Interviewer: The target is a DUF4440 domain-containing protein from Thermomonosporaceae.

Target sequence: MNPDSFDIYRLLPFSRDDFAAAADLAQRFTAAYGTYRFDEDPKVYVDRLGGMVTEELRAELARGASAPGLLDERRQEQVVAAGTATLDRIRDVENNSVIFLVTGQQRVTRSGEEAQERRQYAVTVSRDGGSWRVYAFEPADVGQAGDTG

Starting binder: MKLTDEDVAQLRELLAAIEAGVEPITDDPEMQRLIVEWLAGVMERRGDFEKARQLREIARRFKEAAEEERRRQQ

This is the structural model for those sequences.
Amino acid sequence: MNPDSFDIYRLLPFSRDDFAAAADLAQRFTAAYGTYRFDEDPKVYVDRLGGMVTEELRAELARGASAPGLLDERRQEQVVAAGTATLDRIRDVENNSVIFLVTGQQRVTRSGEEAQERRQYAVTVSRDGGSWRVYAFEPADVGQAGDTG
Amino acid sequence: MKLTDEDVAQLRELLAAIEAGVEPITDDPEMQRLIVEWLAGVMERRGDFEKARQLREIARRFKEAAEEERRRQQ
């Protein structure tokens, strides 16, 4: 008698394809979040992200992208950033959401000088109506004290 | 995610099958590694350190499968 195959997805509320789509979205969003130019309209930046996020997160991103001083600083230094993303870990799985830890890496040019920068994010993706959207996006070390679940 | 008693029973059966020699499905081994590592964390927080250890060993097997898959594609 042949043994049954191992299928971890049977323990979870999402199929293999569901997880793949959620992880792809988390990575694509993180890379896009870190990609911008000093000479681009903040509305173009927010529109580029908007199809990936909930309306509430879109509004938050729009406020951040238009922050006083940010645009002036970027223009002064002629900042160009190109982002990529690495999926690190699943932090949590719920019935309609997954939290991924994703490292965003950026190649950033400031006043002609290039540097590599990295930051890890907690990316919460949620499903409503069959589509994944990024529901929350924050630095991975925010809001968690100790390992209490 | 809070695992139900039924989820834990299914996980126990899965771990027993793997110890008995059932080979895991290796499609998309990088994602399965991440899921299994997360489950190991769940077991650890419940105080089940033996299941956590077993799950981490399974995660290493998925990591090896992912590396082997990359070598085949080069």

Designer: Every structure and every change in binding here is computed, not measured.

Interviewer: Does W38->F, in the binder's second helix, weaken or strengthen binding?

Designer: It strengthens predicted binding. Tryptophan touches the target's L12, I90 and V93. Phenylalanine gives up L12, which the binder's M1 picks up, and lies along the target strand from I90 to V93. The smaller ring probably fits there more comfortably. This variant becomes the template for further swaps.

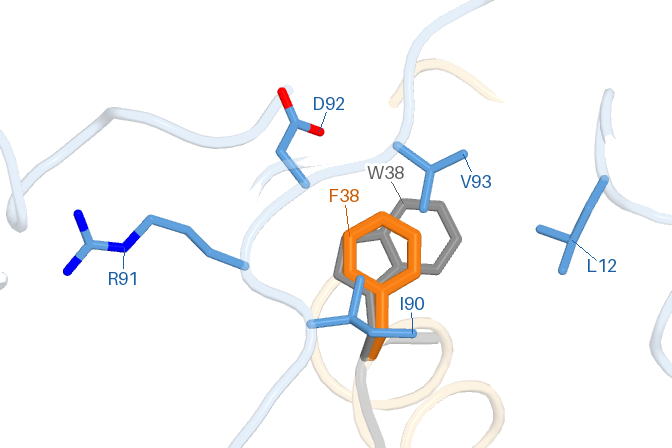
W38->F beside the target's L12 and I90 to V93, with the old side chain gray, the new one orange and target residues blue. In every panel, a dashed line is a polar contact in that particular model; some don't hold up in repeat predictions, and the text doesn't count them.

Interviewer: If you try Q10->E in the first helix and I25->D in the following loop, what do you anticipate?

Designer: A predicted improvement. E10 keeps glutamine's contact with the target's L11 and adds a salt bridge to its R10. D25 trades contact with the target's S5 for a salt bridge to its R16. Pairing acids with arginines plausibly helps, though I can't divide the credit. Both join the template.

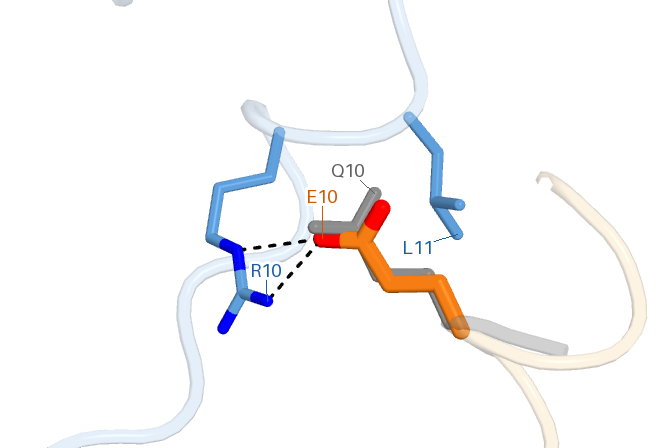
Q10->E with the target's R10 and L11.

Interviewer: Do L3->S and I35->V strengthen the binder's hold?

Designer: No, modelled binding gets much weaker. Position 3, in the opening loop, has no lasting target contact either way. I35, in the second helix, nestles among the target's I8, Y9, L12 and F19. Valine gains I90 but loses Y9 and F19, and the binder's M1 loses contacts too. I suspect valine underfills this hydrophobic site. The template stays.

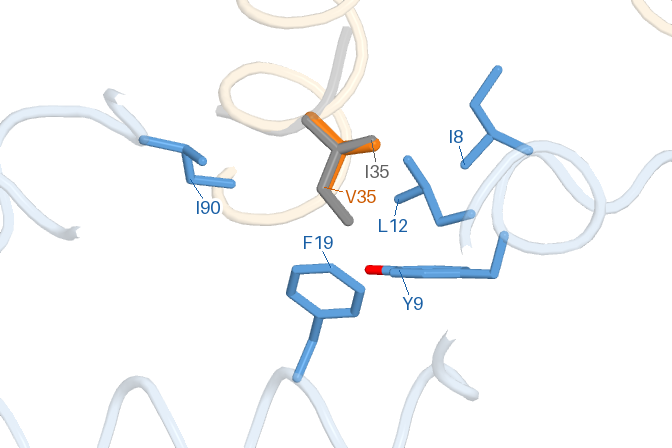
I35->V among the target's I8, Y9, L12, F19 and I90.

Interviewer: What about L3->F with M31->I?

Designer: They weaken predicted binding, so neither is kept. F3 only grazes the target's L11 and L12. In the second helix, M31 rests against the target's F19, whereas isoleucine meets A20 instead. The binder's I58 and F62 also lose the target's F6. Methionine's flexible reach may suit F19 better.

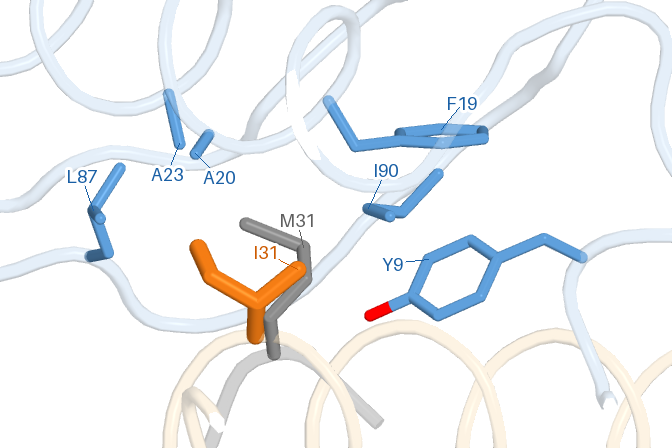
M31->I near the target's F19, A20 and A23.

Interviewer: What would you expect from L11->N and P24->D?

Designer: A steep predicted decline. The binder's first-helix L11 normally meets the target's own L11, and P24, in the loop, meets the target's F6. Neither polar replacement holds a contact. The binder shifts position, and E10 loses its salt bridge. Removing two nonpolar contacts is the likely cost, and we keep the template.

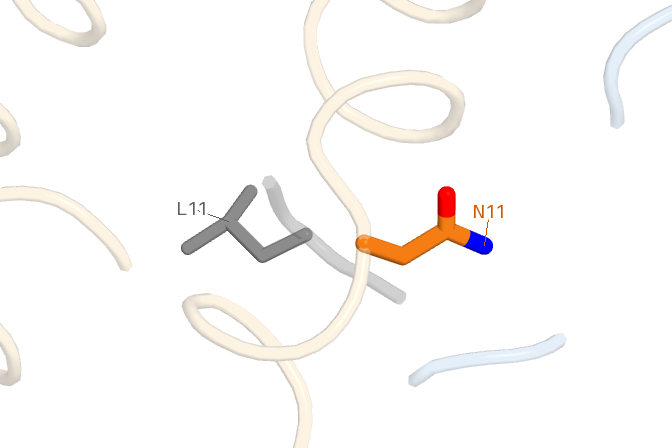
L11->N, with the old binder overlaid on the new pose and no target residue close enough to draw.

Interviewer: Do D7->E, E10->Q and L11->K, all in the first helix, tighten the hold?

Designer: No, computed binding is far weaker. E7 loses aspartate's faint touch on the target's L11, and Q10 loses both that leucine and the salt bridge to the target's R10. K11 still reaches the leucine, but brings a charge to a nonpolar contact. Either the lost bridge or the new charge could hurt. All three are dropped.

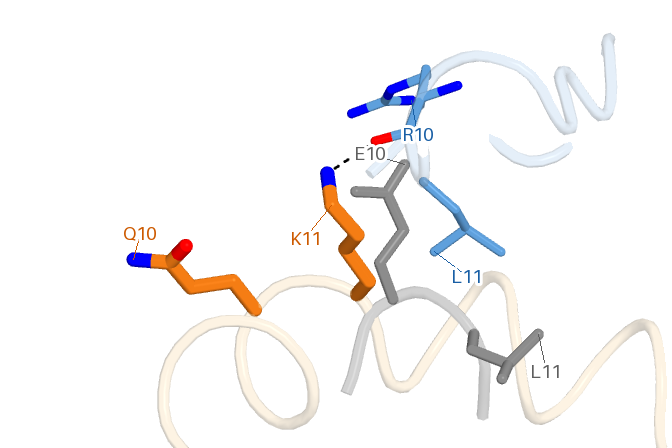
L11->K and E10->Q by the target's R10 and L11, with the old binder overlaid on the new pose.

Interviewer: Does L34->H weaken or strengthen binding?

Designer: Neither; the prediction is steady. Leucine, in the second helix, lies against L87 and I90 on the target strand. Histidine keeps both and adds R89, so this spot seems to tolerate some polarity. The template retains leucine.

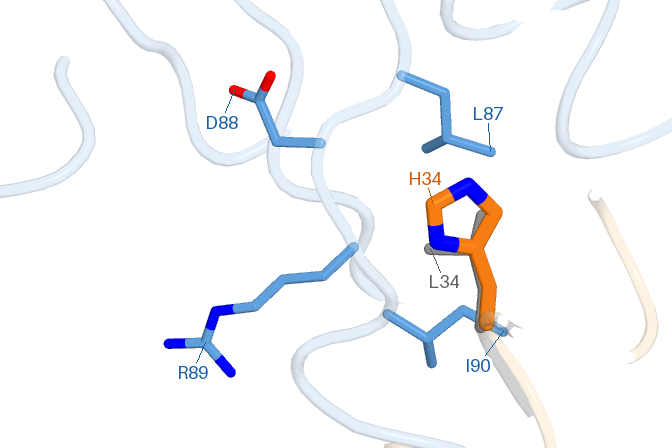
L34->H alongside the target's L87 to I90.

Interviewer: And if you combine L11->N with F38->R?

Designer: A large predicted decline. No reliable binding arrangement emerges, so I can't describe new contacts. The template's L11 and F38 cover the target's L11 and its I90 to V93 stretch, and making both polar presumably removes too much hydrophobic contact. Neither goes forward.

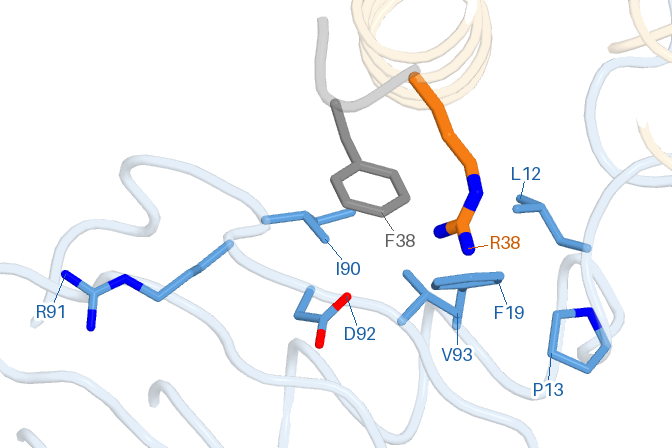
F38->R overlaid on the earlier design's pose, near the target's L12, F19 and I90 to V93.

Interviewer: Do D7->Y, E10->I and V22->R strengthen binding?

Designer: No, it's predicted to weaken. Y7 makes fuller contact with the target's L11, while R22, in the loop, loses valine's contact with the target's S5. I10 still touches the target's R10 and L11 but cannot form a salt bridge. The binder's E13 pairs with R10 instead, apparently without offsetting the losses. The template stands.

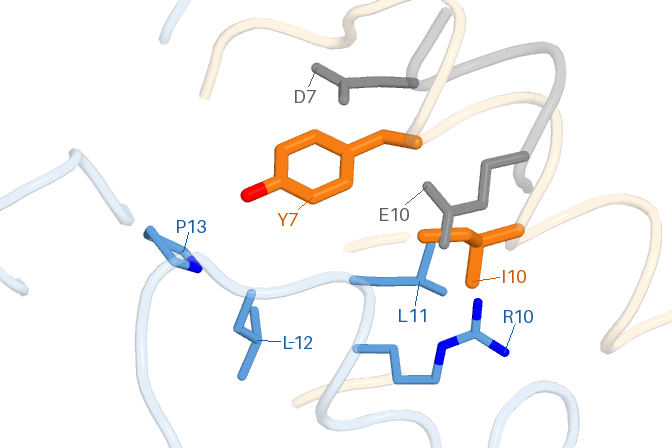
E10->I and D7->Y near the target's R10 to P13.

Interviewer: Which way do L34->F, L39->I and F62->Y move binding?

Designer: Neither way, in the prediction. F34 extends leucine's coverage to the target's D88 and R89. I39, also in the second helix, keeps the target's I8 and adds its L11. In the third helix, Y62 meets the target's F6 as phenylalanine does. The extra contacts bring no clear gain, so the template is unchanged.

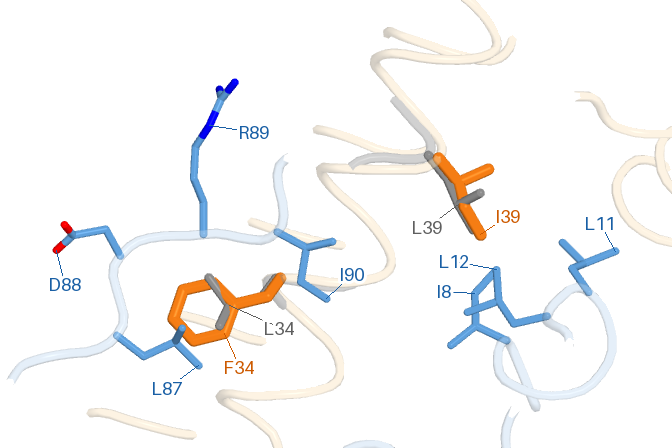
L34->F and L39->I with the target's I8, L11 and L87 to I90.

Interviewer: What do you anticipate from L34->F with I35->Y?

Designer: A predicted decline. F34 again spans the target's L87 to I90. Y35 keeps isoleucine's partners, adds the target's L11 and hydrogen-bonds to the backbone of L11 and L12, while the binder's M1 loses L12. More contact doesn't mean a better fit. Since F34 appears in a neutral variant, I suspect tyrosine crowds the site. Both are set aside.

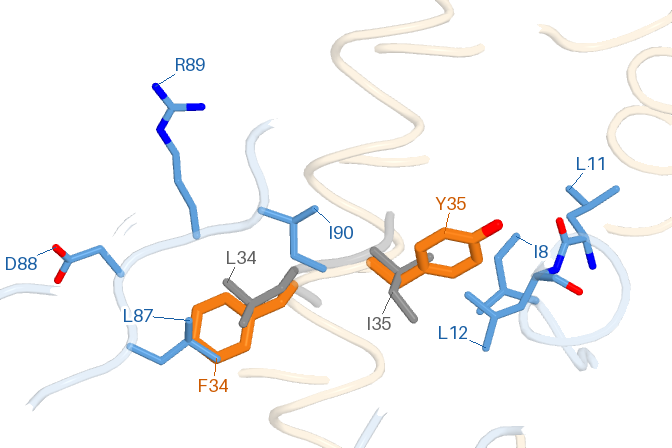
I35->Y and L34->F with the target's I8, L11, L12 and L87 to I90.

Interviewer: Does P24->A improve the hold?

Designer: No, modelled binding gets weaker. Both residues touch the target's F6, so the contacts don't explain it. Proline may steady the loop or offer the aromatic ring more surface. It stays.

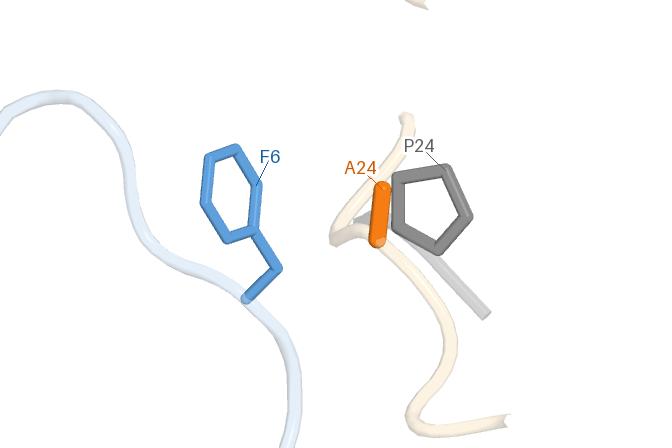
P24->A next to the target's F6.

Interviewer: Do L34->M and F38->V weaken or strengthen binding?

Designer: Neither; computed binding is about level. M34 broadens leucine's contact to cover the target's L87 to I90, while V38 keeps only I90 of phenylalanine's partners. One may compensate for the other, or position 38 may not need a ring. We stay with the template.

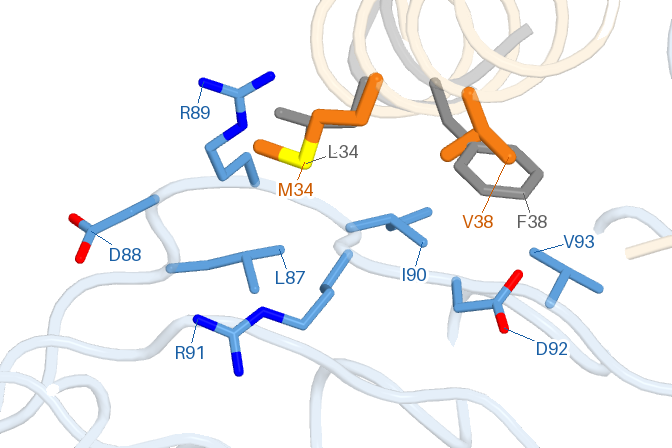
L34->M and F38->V along the target's L87 to V93.

Interviewer: What would D7->K, L14->Q and R60->A do?

Designer: They give a predicted improvement. Where aspartate only brushes the target's L11, K7 rests against it and hydrogen-bonds to the backbone of the target's R10. In the same helix, L14 touches the target's F6, R10 and L11; glutamine keeps only F6, but adds the target's D7 and a hydrogen bond to its backbone. Position 60, in the third helix, has no persistent contact either way. The backbone bonds may explain the gain, though no swap is isolated. All three enter the template.

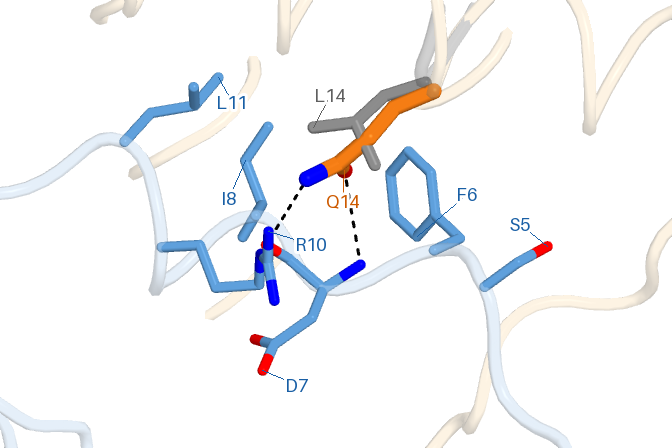
L14->Q near the target's F6, D7, R10 and L11.

Interviewer: Do D27->E and F62->I strengthen the hold?

Designer: No, predicted binding weakens. D27, in the loop, forms a salt bridge with the target's R16, whereas the longer glutamate makes a backbone hydrogen bond with it instead. I62 scarcely reaches the target's F6, which phenylalanine leans against, and the binder's P24 loses F6 too. Either site could be responsible. Neither swap is kept.

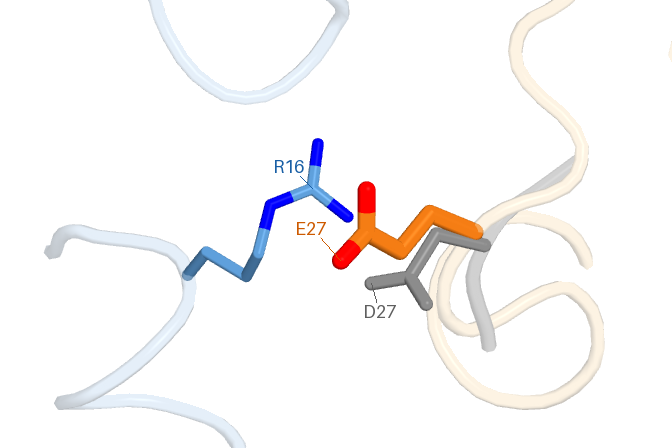
D27->E with the target's R16.

Interviewer: Does A17->E weaken or strengthen binding?

Designer: It weakens it, in the model. Alanine, in the first helix, skims the target's S5, and glutamate skims both D4 and S5. Bringing an acid near the target's D4 may cause repulsion, though such light contacts are thin evidence. Alanine stays.

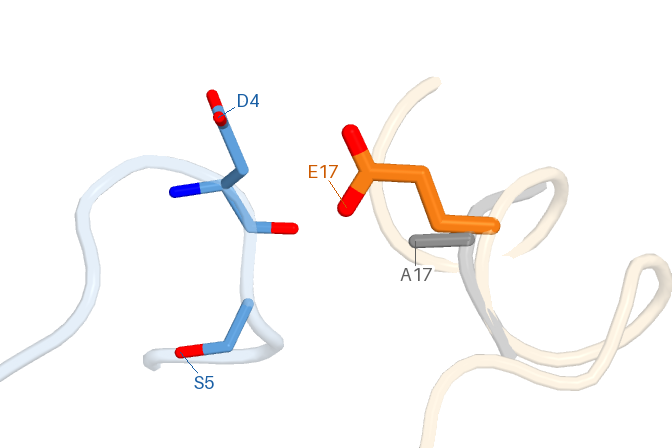
A17->E near the target's D4 and S5.

Interviewer: Which design comes out best overall?

Designer: The one carrying D7->K, Q10->E, L14->Q, I25->D, W38->F and R60->A. It is predicted to bind far better than the starting binder, with a confidently modelled interface.

Its sequence is: MKLTDEKVAELREQLAAIEAGVEPDTDDPEMQRLIVEFLAGVMERRGDFEKARQLREIAARFKEAAEEERRRQQ

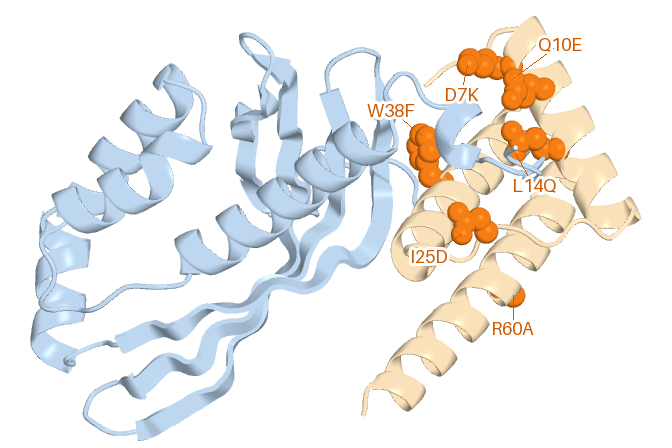
The whole final complex, with the target pale blue, the binder pale orange and side chains that differ from the start as orange spheres.

Interviewer: So what does this target want from a binder?

Designer: The predictions favor a well-fitted hydrophobic center. That means isoleucine at binder position 35 against the target's I8, Y9, L12 and F19, methionine at 31 against F19, and leucine at 11 against the target's L11. Along the target strand, phenylalanine beats tryptophan at binder position 38, while 34 accepts varied side chains. The target's F6 appears to suit proline at binder position 24 and an aromatic ring at 62.

Around that center, they favor polar partners: the binder's E10 for the target's R10, its D25 and D27 for the target's R16, and its K7 and Q14 for the target's backbone.

They argue against shrinking or enlarging the binder's I35, making its L11 polar, replacing its P24, giving up those salt bridges or putting glutamate at 17. Much of this rests on combined swaps, so the single-swap results at 17, 24, 34 and 38 are the clearest guides.